# Reading the interface of a minibinder against a TnpB family protein

The starting design is a 68-residue minibinder that lays two helices against a mostly helical face of its target, an RNA-guided endonuclease of the InsQ/TnpB family from Sutterellaceae.

Target sequence: MIRHKSFVFKLKPDGATRRSLAKACGCVRFVYNKGLDWNKEQREKDQTFRVNYPKLCALLPEWKREFPWLGECHSQVLQQGMKDLMTAMVNFFEGRSQFPRFHKKFKDEDSIRYPQGFKVDEARRQIYLPKIGWVGYRRSRFINGKLRSVTVMRKADGWYASVLT

Starting binder: MKDVSKEELKEWLEFAMQQDKKFEGKLKVYKERLESGEITKEEYRENVKIALEEFMEIVLAAFPAVFD

Folding the sequences together gives this model.
Amino acid sequence: MIRHKSFVFKLKPDGATRRSLAKACGCVRFVYNKGLDWNKEQREKDQTFRVNYPKLCALLPEWKREFPWLGECHSQVLQQGMKDLMTAMVNFFEGRSQFPRFHKKFKDEDSIRYPQGFKVDEARRQIYLPKIGWVGYRRSRFINGKLRSVTVMRKADGWYASVLT
Amino acid sequence: MKDVSKEELKEWLEFAMQQDKKFEGKLKVYKERLESGEITKEEYRENVKIALEEFMEIVLAAFPAVFD
């Protein structure tokens, strides 16, 4: 049995870093909502249209061209957003959930997930996030195991990182 | 400014659609096994979850330059 552990830390971002994190969350929310809206538009044109993961992902290069500010967010974070949308769609098709809802700023908790490209410097108590930079964190314990991903979450009292091993 | 050619995106999409067909084929098999009683509803849900994640990982790992 493989056991995965997560280590959750409160981040200490400065003002510029908080703005960059908020922008990344906005980018993910944008592509998620745009993908959902795109699916609705396709079905209005063709009732037999069925969204699939390749078609959702193929939109990202086109959208980055149309909305260059999406390039400020690490591309793999945007891809994780598309994975989350596809998962929500499958859950709906399998009867486990209602049809996915648009994500709203300030009403839904924001998170971004880095599947790779991050770094952890435990000596300096910092986590590196691509296109964000190094961010300090409040150490509560040492991290063990191979680092698999980092999820950054906005909470009511600040920003948190969950490091999965 | 131009990170991905139309030809690269087309090649990736062709590969990804082949993977989608394989994924759909797996779902059909799992559904038949559920309806026949070979697997439980919980086993069905787990199989679908695993197959979806594997499919999405394969598609995203192929031609990484498409997304950068």

In the binder's first helix, Trp12, Leu13, Ala16, Met17 and Asp20 gather around target Pro54. The second helix runs from target Glu94 and Arg96 past Val90, Tyr53 and Lys83, and the binder's terminal Asp68 hydrogen-bonds to target Ser75.

All structures and binding changes here are computed, not measured, and reflect how a structure prediction model rates each interface. Each step makes one or more swaps in the baseline, the best binder so far.

## The second helix and its charged neighbours

What happens when Arg45His and Phe55Val are made together?

Result: The design comes out ahead in the prediction, and both swaps enter the baseline. Binder Arg45 holds a positive charge close to target Arg96, whereas the largely neutral histidine keeps the packing and adds a hydrogen bond. Binder Phe55 rests on target Tyr53 and Pro54, but the smaller valine has no lasting contact. Relief of repulsion may explain the gain, though neither swap is tested alone.

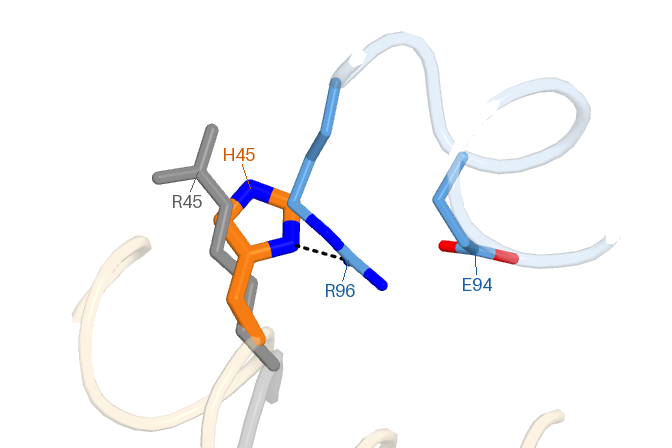
Arg45His beside target Glu94 and Arg96, with the old side chain in gray, the new one in orange and target residues in blue. Dashes in these pictures mark polar contacts in a single prediction; the text follows the consensus of the predictions, so the two can differ.

How do Leu27Arg, Leu60Glu and Pro64Ser affect the design?

Result: This is a better predicted binder, and all three swaps carry forward. Two binder positions without steady partners acquire them: Arg27 forms a salt bridge with target Glu94, and Ser64 hydrogen-bonds to target Gln79. Binder Glu60 keeps leucine's contact with target Gln79, adding a hydrogen bond to Gln80 and a salt bridge with Lys83. Binder Phe63 also settles against target Leu60. Together these gains appear to outweigh the loss of binder His45's hydrogen bond and binder Glu53's salt bridge with target Lys83.

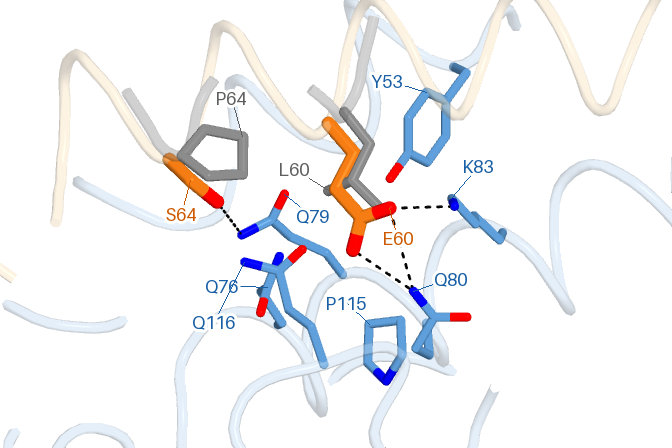
Leu60Glu and Pro64Ser near target Gln76, Gln79, Gln80 and Lys83.

## The patch around target Pro54

What does Met17Asn do on its own?

Result: The predicted effect is negative, so Met17 stays. The methionine lies across target Asn52, Pro54 and Lys55, while the shorter, polar asparagine only hydrogen-bonds to Asn52. Broad packing seems to be worth more here than that bond, even with binder Asp20 also bonding to target Asn52.

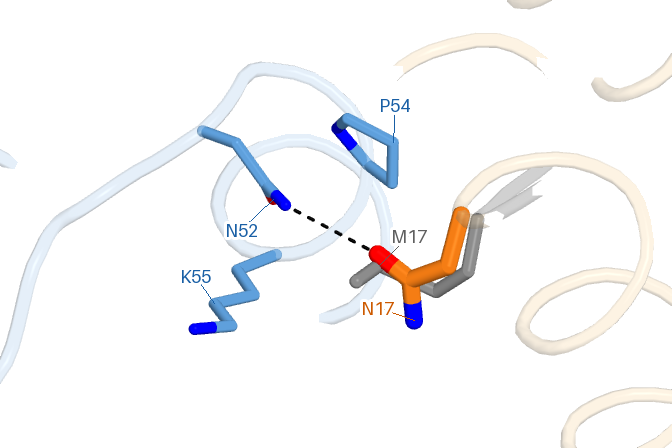
Met17Asn beside target Asn52, Pro54 and Lys55.

How does Met17Glu fare when paired with Phe67Leu?

Result: The pair comes out behind in the prediction and is set aside. Binder Glu17 trades methionine's packing for a hydrogen bond to target Asn52 and a salt bridge with Lys55. Binder Leu67 touches target Pro61, as phenylalanine does, while binder Arg27 loses its salt bridge. Both polar replacements for Met17 give up target Pro54, a possible common cause, although Phe67Leu may contribute here.

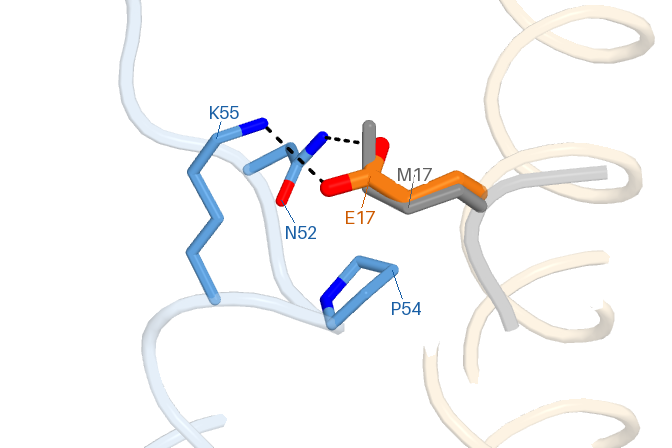
Met17Glu with target Asn52, Pro54 and Lys55.

## Around target Tyr53 and Lys83

Where do His45Glu, Val59Phe and Ser64Lys leave the design?

Result: It is a far poorer predicted binder, and the baseline stands. In the baseline, binder His45 rests against target Arg96, binder Val59 fits against target Tyr53 and Pro54, and binder Ser64 bonds to target Gln79. The variant cannot be placed reliably on the target, so its contacts are unknown. Crowding by the bulky phenylalanine is only a guess.

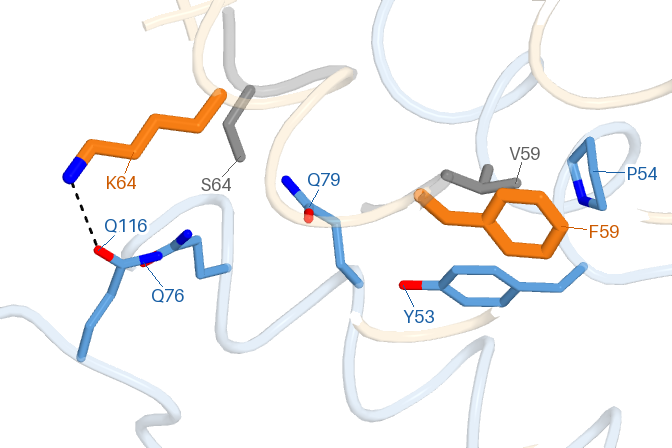
Val59Phe and Ser64Lys with target Tyr53, Pro54, Gln76, Gln79 and Gln116.

What follows from combining Ala16Ile with Glu60Gly?

Result: The predicted effect is strongly negative, and neither swap is kept. The model again finds no dependable binding arrangement. Isoleucine adds bulk where binder Ala16 meets target Pro54. Glycine removes the side chain that bonds to target Gln80 and Lys83, and it also tends to loosen helices. Either change, or both, could be responsible.

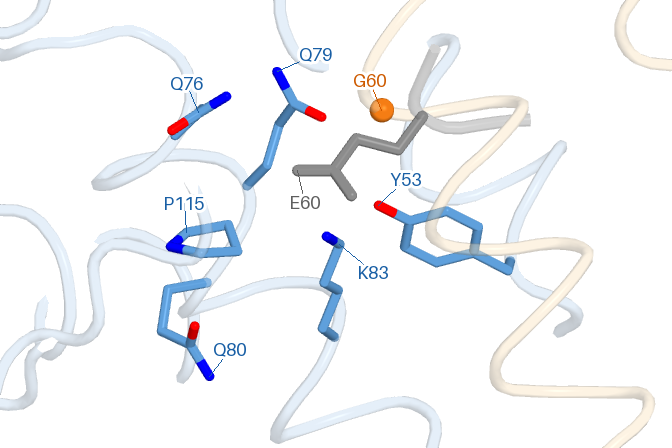
Glu60Gly near target Tyr53, Gln79, Gln80 and Lys83.

What is the effect of the single swap Leu52Tyr?

Result: The design falls far behind in the prediction, so Leu52 remains. Leucine makes a simple hydrophobic contact with target Val90. Tyrosine also reaches target Met86 and Tyr53 and hydrogen-bonds to the latter's backbone. Meanwhile, binder Met17 and Asp20 lose some packing, and binder Arg27 loses its salt bridge. The larger ring may gain its own contacts by shifting the first helix out of place.

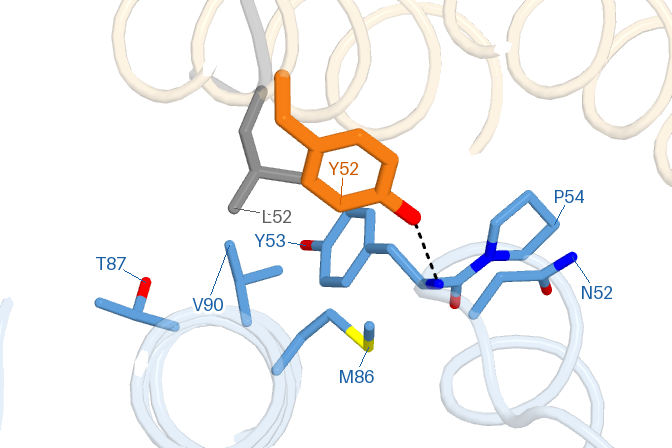
Leu52Tyr among target Tyr53, Met86, Thr87 and Val90.

How does a step combining Glu60Lys, Phe63Tyr and Ser64Lys turn out?

Result: It gives a poorer predicted binder and is not carried forward. Binder Lys60 still hydrogen-bonds to target Gln80, but puts a like charge beside Lys83 in place of a salt bridge. Binder Tyr63 loses phenylalanine's contact with target Leu60, and binder Lys64 leaves target Gln79 for Gln76 and Gln116. Charge repulsion is a plausible cost, though this step does not isolate it.

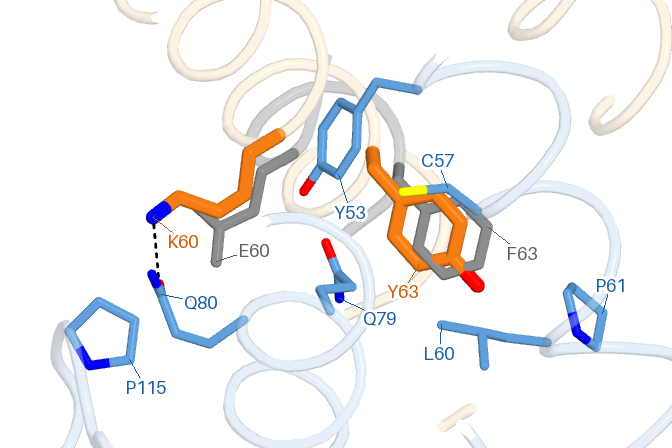
Glu60Lys and Phe63Tyr near target Cys57, Leu60, Pro61, Gln79 and Gln80.

## Along both helices

What do Leu9Lys and Ala16Gly do together?

Result: The prediction is about level, and the baseline is retained. Binder Leu9 has no steady partner in this baseline, and lysine brings a positive charge near target Arg65. Binder Gly16 only grazes target Pro54, where alanine packs. Both changes look unfavourable, so the contacts do not readily explain the tolerance.

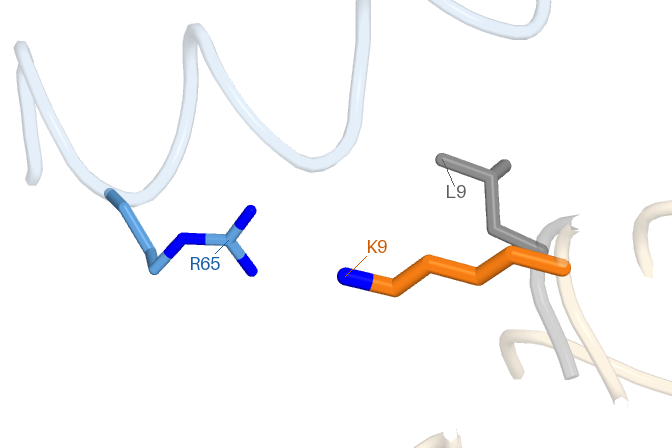
Leu9Lys beside target Arg65.

How does the design respond to Tyr44Phe and Ser64Arg?

Result: Predicted binding is essentially unchanged, and neither swap is adopted. Without the hydroxyl, binder Phe44 cannot hydrogen-bond to target Glu94, though it still leans against it. Binder Arg64 exchanges serine's bond to target Gln79 for one to Gln116 and also touches Gln76. Either the old bonds matter little or the new contacts offset their loss.

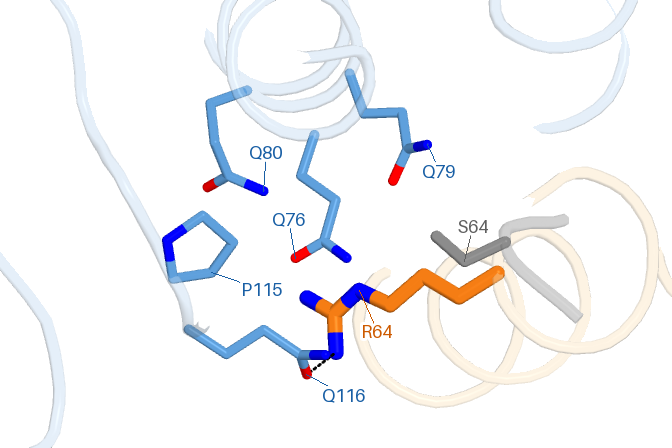
Ser64Arg near target Gln76, Gln79 and Gln116.

What comes of Leu52Trp, Glu60Leu and Ser64Lys?

Result: The variant is a much poorer predicted binder and is dropped. Binder Trp52 spreads beyond target Val90 to Met86 and Thr87, hydrogen-bonding to the threonine. Binder Leu60 touches target Tyr53 and Gln79 but gives up the bonds to Gln80 and Lys83, and binder Lys64 trades serine's hydrogen bond for packing against target Gln76 and Gln116. Binder Trp12, Met17 and Asp20 all lose some packing. This echoes Leu52Tyr and suggests that a large ring disturbs the first helix, though the other swaps may add to the damage.

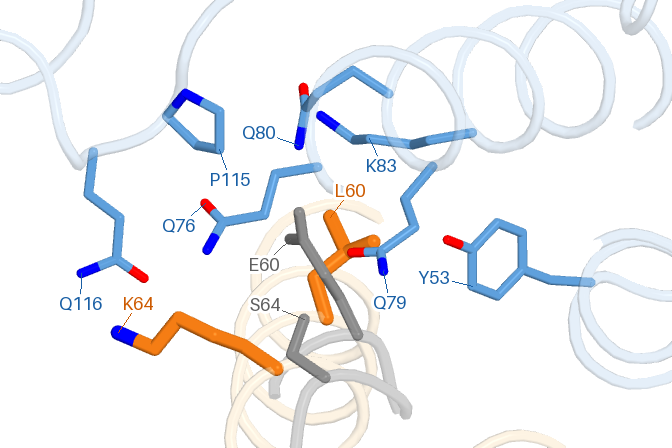
Glu60Leu and Ser64Lys with target Tyr53, Gln76, Gln79, Lys83 and Gln116.

What happens with Trp12Phe alone?

Result: The predicted effect is positive, and Phe12 joins the baseline. Tryptophan touches target Pro54, Cys57 and Ala58, while phenylalanine keeps only Cys57. No new contact accounts for the gain. The smaller ring may simply fit this surface more comfortably.

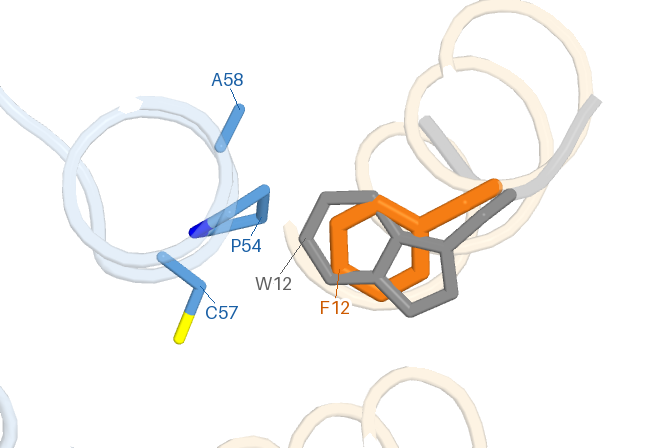
Trp12Phe beside target Pro54, Cys57 and Ala58.

## The binder's termini and helix surfaces

How do Ser64Lys and Asp68Leu compare with the updated baseline?

Result: They come out behind in the prediction and are left out. Binder Ser64 now only brushes target Gln76 and Gln79, and lysine gains a hydrogen bond to target Gln116. Binder Leu68 lies against target Ser75 and Gln76 but cannot replace aspartate's hydrogen bond to Ser75. The backbone of binder Met1 also loses its bond to target Lys64. Weaker polar anchoring at the chain ends may be the cost.

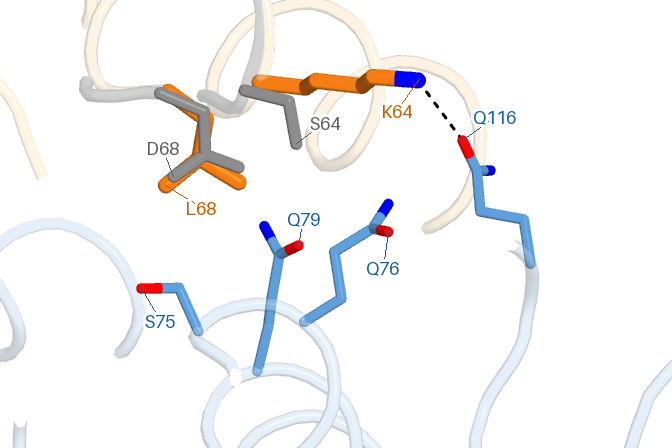
Asp68Leu and Ser64Lys near target Ser75, Gln76, Gln79 and Gln116.

What is the effect of Lys31Arg?

Result: The predicted effect is neutral, and Lys31 stays. Neither side chain makes a lasting contact with the target, and both are positive, so the interface probably sees little difference.

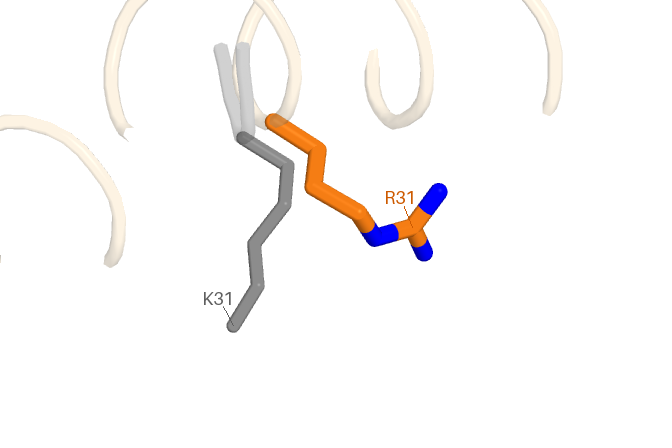
Lys31Arg, with no target residue near enough to be drawn.

How does Ala16Gly fare by itself?

Result: It comes out about even in the prediction, and Ala16 is retained. Glycine nearly loses touch with target Pro54. Binder Met17 and Asp20 also slip off that proline, while binder Phe12 moves onto it. Alanine's methyl group thus appears dispensable, and Met17's value probably goes beyond its contact with the proline.

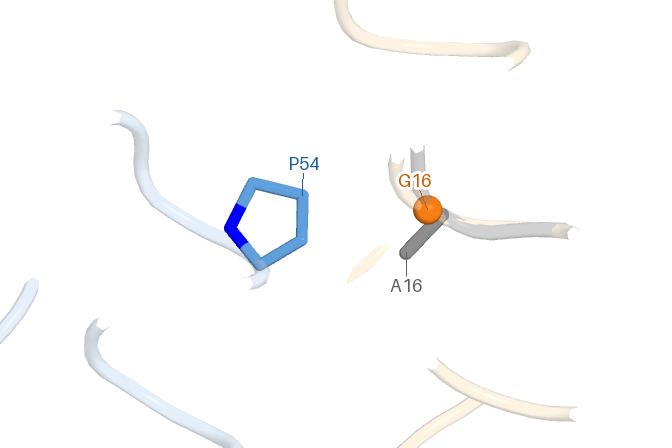
Ala16Gly beside target Pro54.

What do Met1Leu, His45Glu and Ser64His do in combination?

Result: They make a poorer predicted binder, so the baseline holds. Binder Leu1 keeps methionine's contacts with target Leu60 and Lys64 and adds Ser75. Binder Glu45 adds a salt bridge to the packing against target Arg96, and binder His64, like serine, only skims the surface. These local contacts do not explain the decline, but binder Arg27 loses its salt bridge with target Glu94, which may contribute.

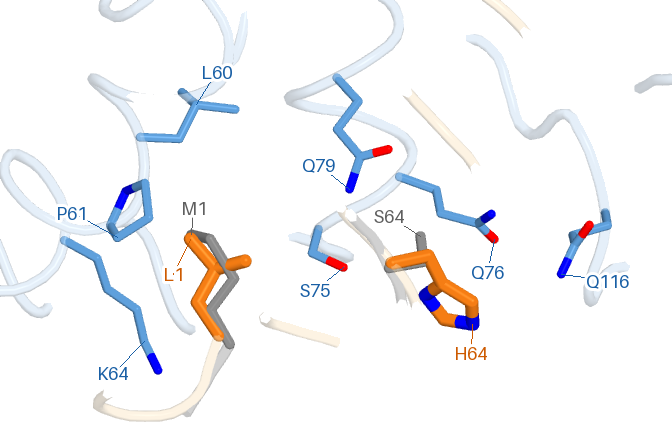
Met1Leu and Ser64His near target Leu60, Lys64, Ser75, Gln76 and Gln116.

## The whole interface

The best design carries Trp12Phe, Leu27Arg, Arg45His, Phe55Val, Leu60Glu and Pro64Ser. It is a far better predicted binder than the start, and its interface is modelled with confidence.

Final binder: MKDVSKEELKEFLEFAMQQDKKFEGKRKVYKERLESGEITKEEYHENVKIALEEVMEIVEAAFSAVFD

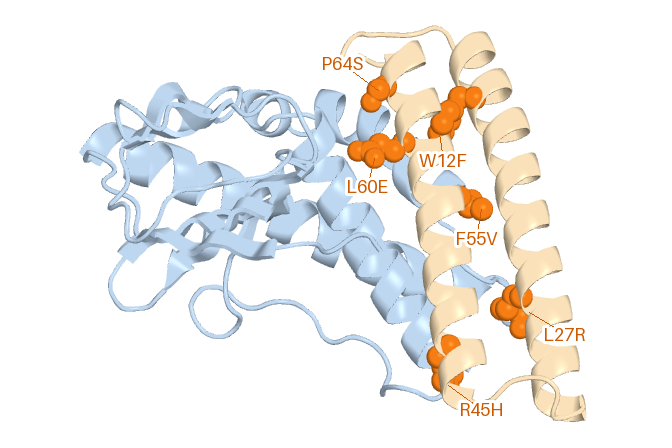
The final complex, with the target in pale blue, the binder in pale orange and side chains that differ from the start as orange spheres.

The predictions favor a hydrophobic centre built from side chains of the right size. Binder Phe12 and Phe63 meet target Cys57, binder Met17 spans target Asn52, Pro54 and Lys55, and binder Met56 and Val59 cover target Tyr53. Binder Leu52 rests on target Val90. Single swaps give the clearest evidence, favoring phenylalanine over tryptophan at 12, methionine over asparagine at 17, and leucine over tyrosine at 52.

Around that centre, the predictions favor complementary polar groups, although this evidence comes from combined swaps. Binder Glu60 pairs with target Gln80 and Lys83, binder Arg27 with target Glu94, and binder Asp68 with target Ser75, while the largely neutral binder His45 sits beside target Arg96.

For predicted binding, the binder features to avoid are large aromatic rings at 52 and polar replacements at 17. Every variant that gives up Glu60, or carries Glu45 or Lys64, also falls behind, always alongside other swaps. A new hydrogen bond or salt bridge is best judged together with the contacts lost elsewhere.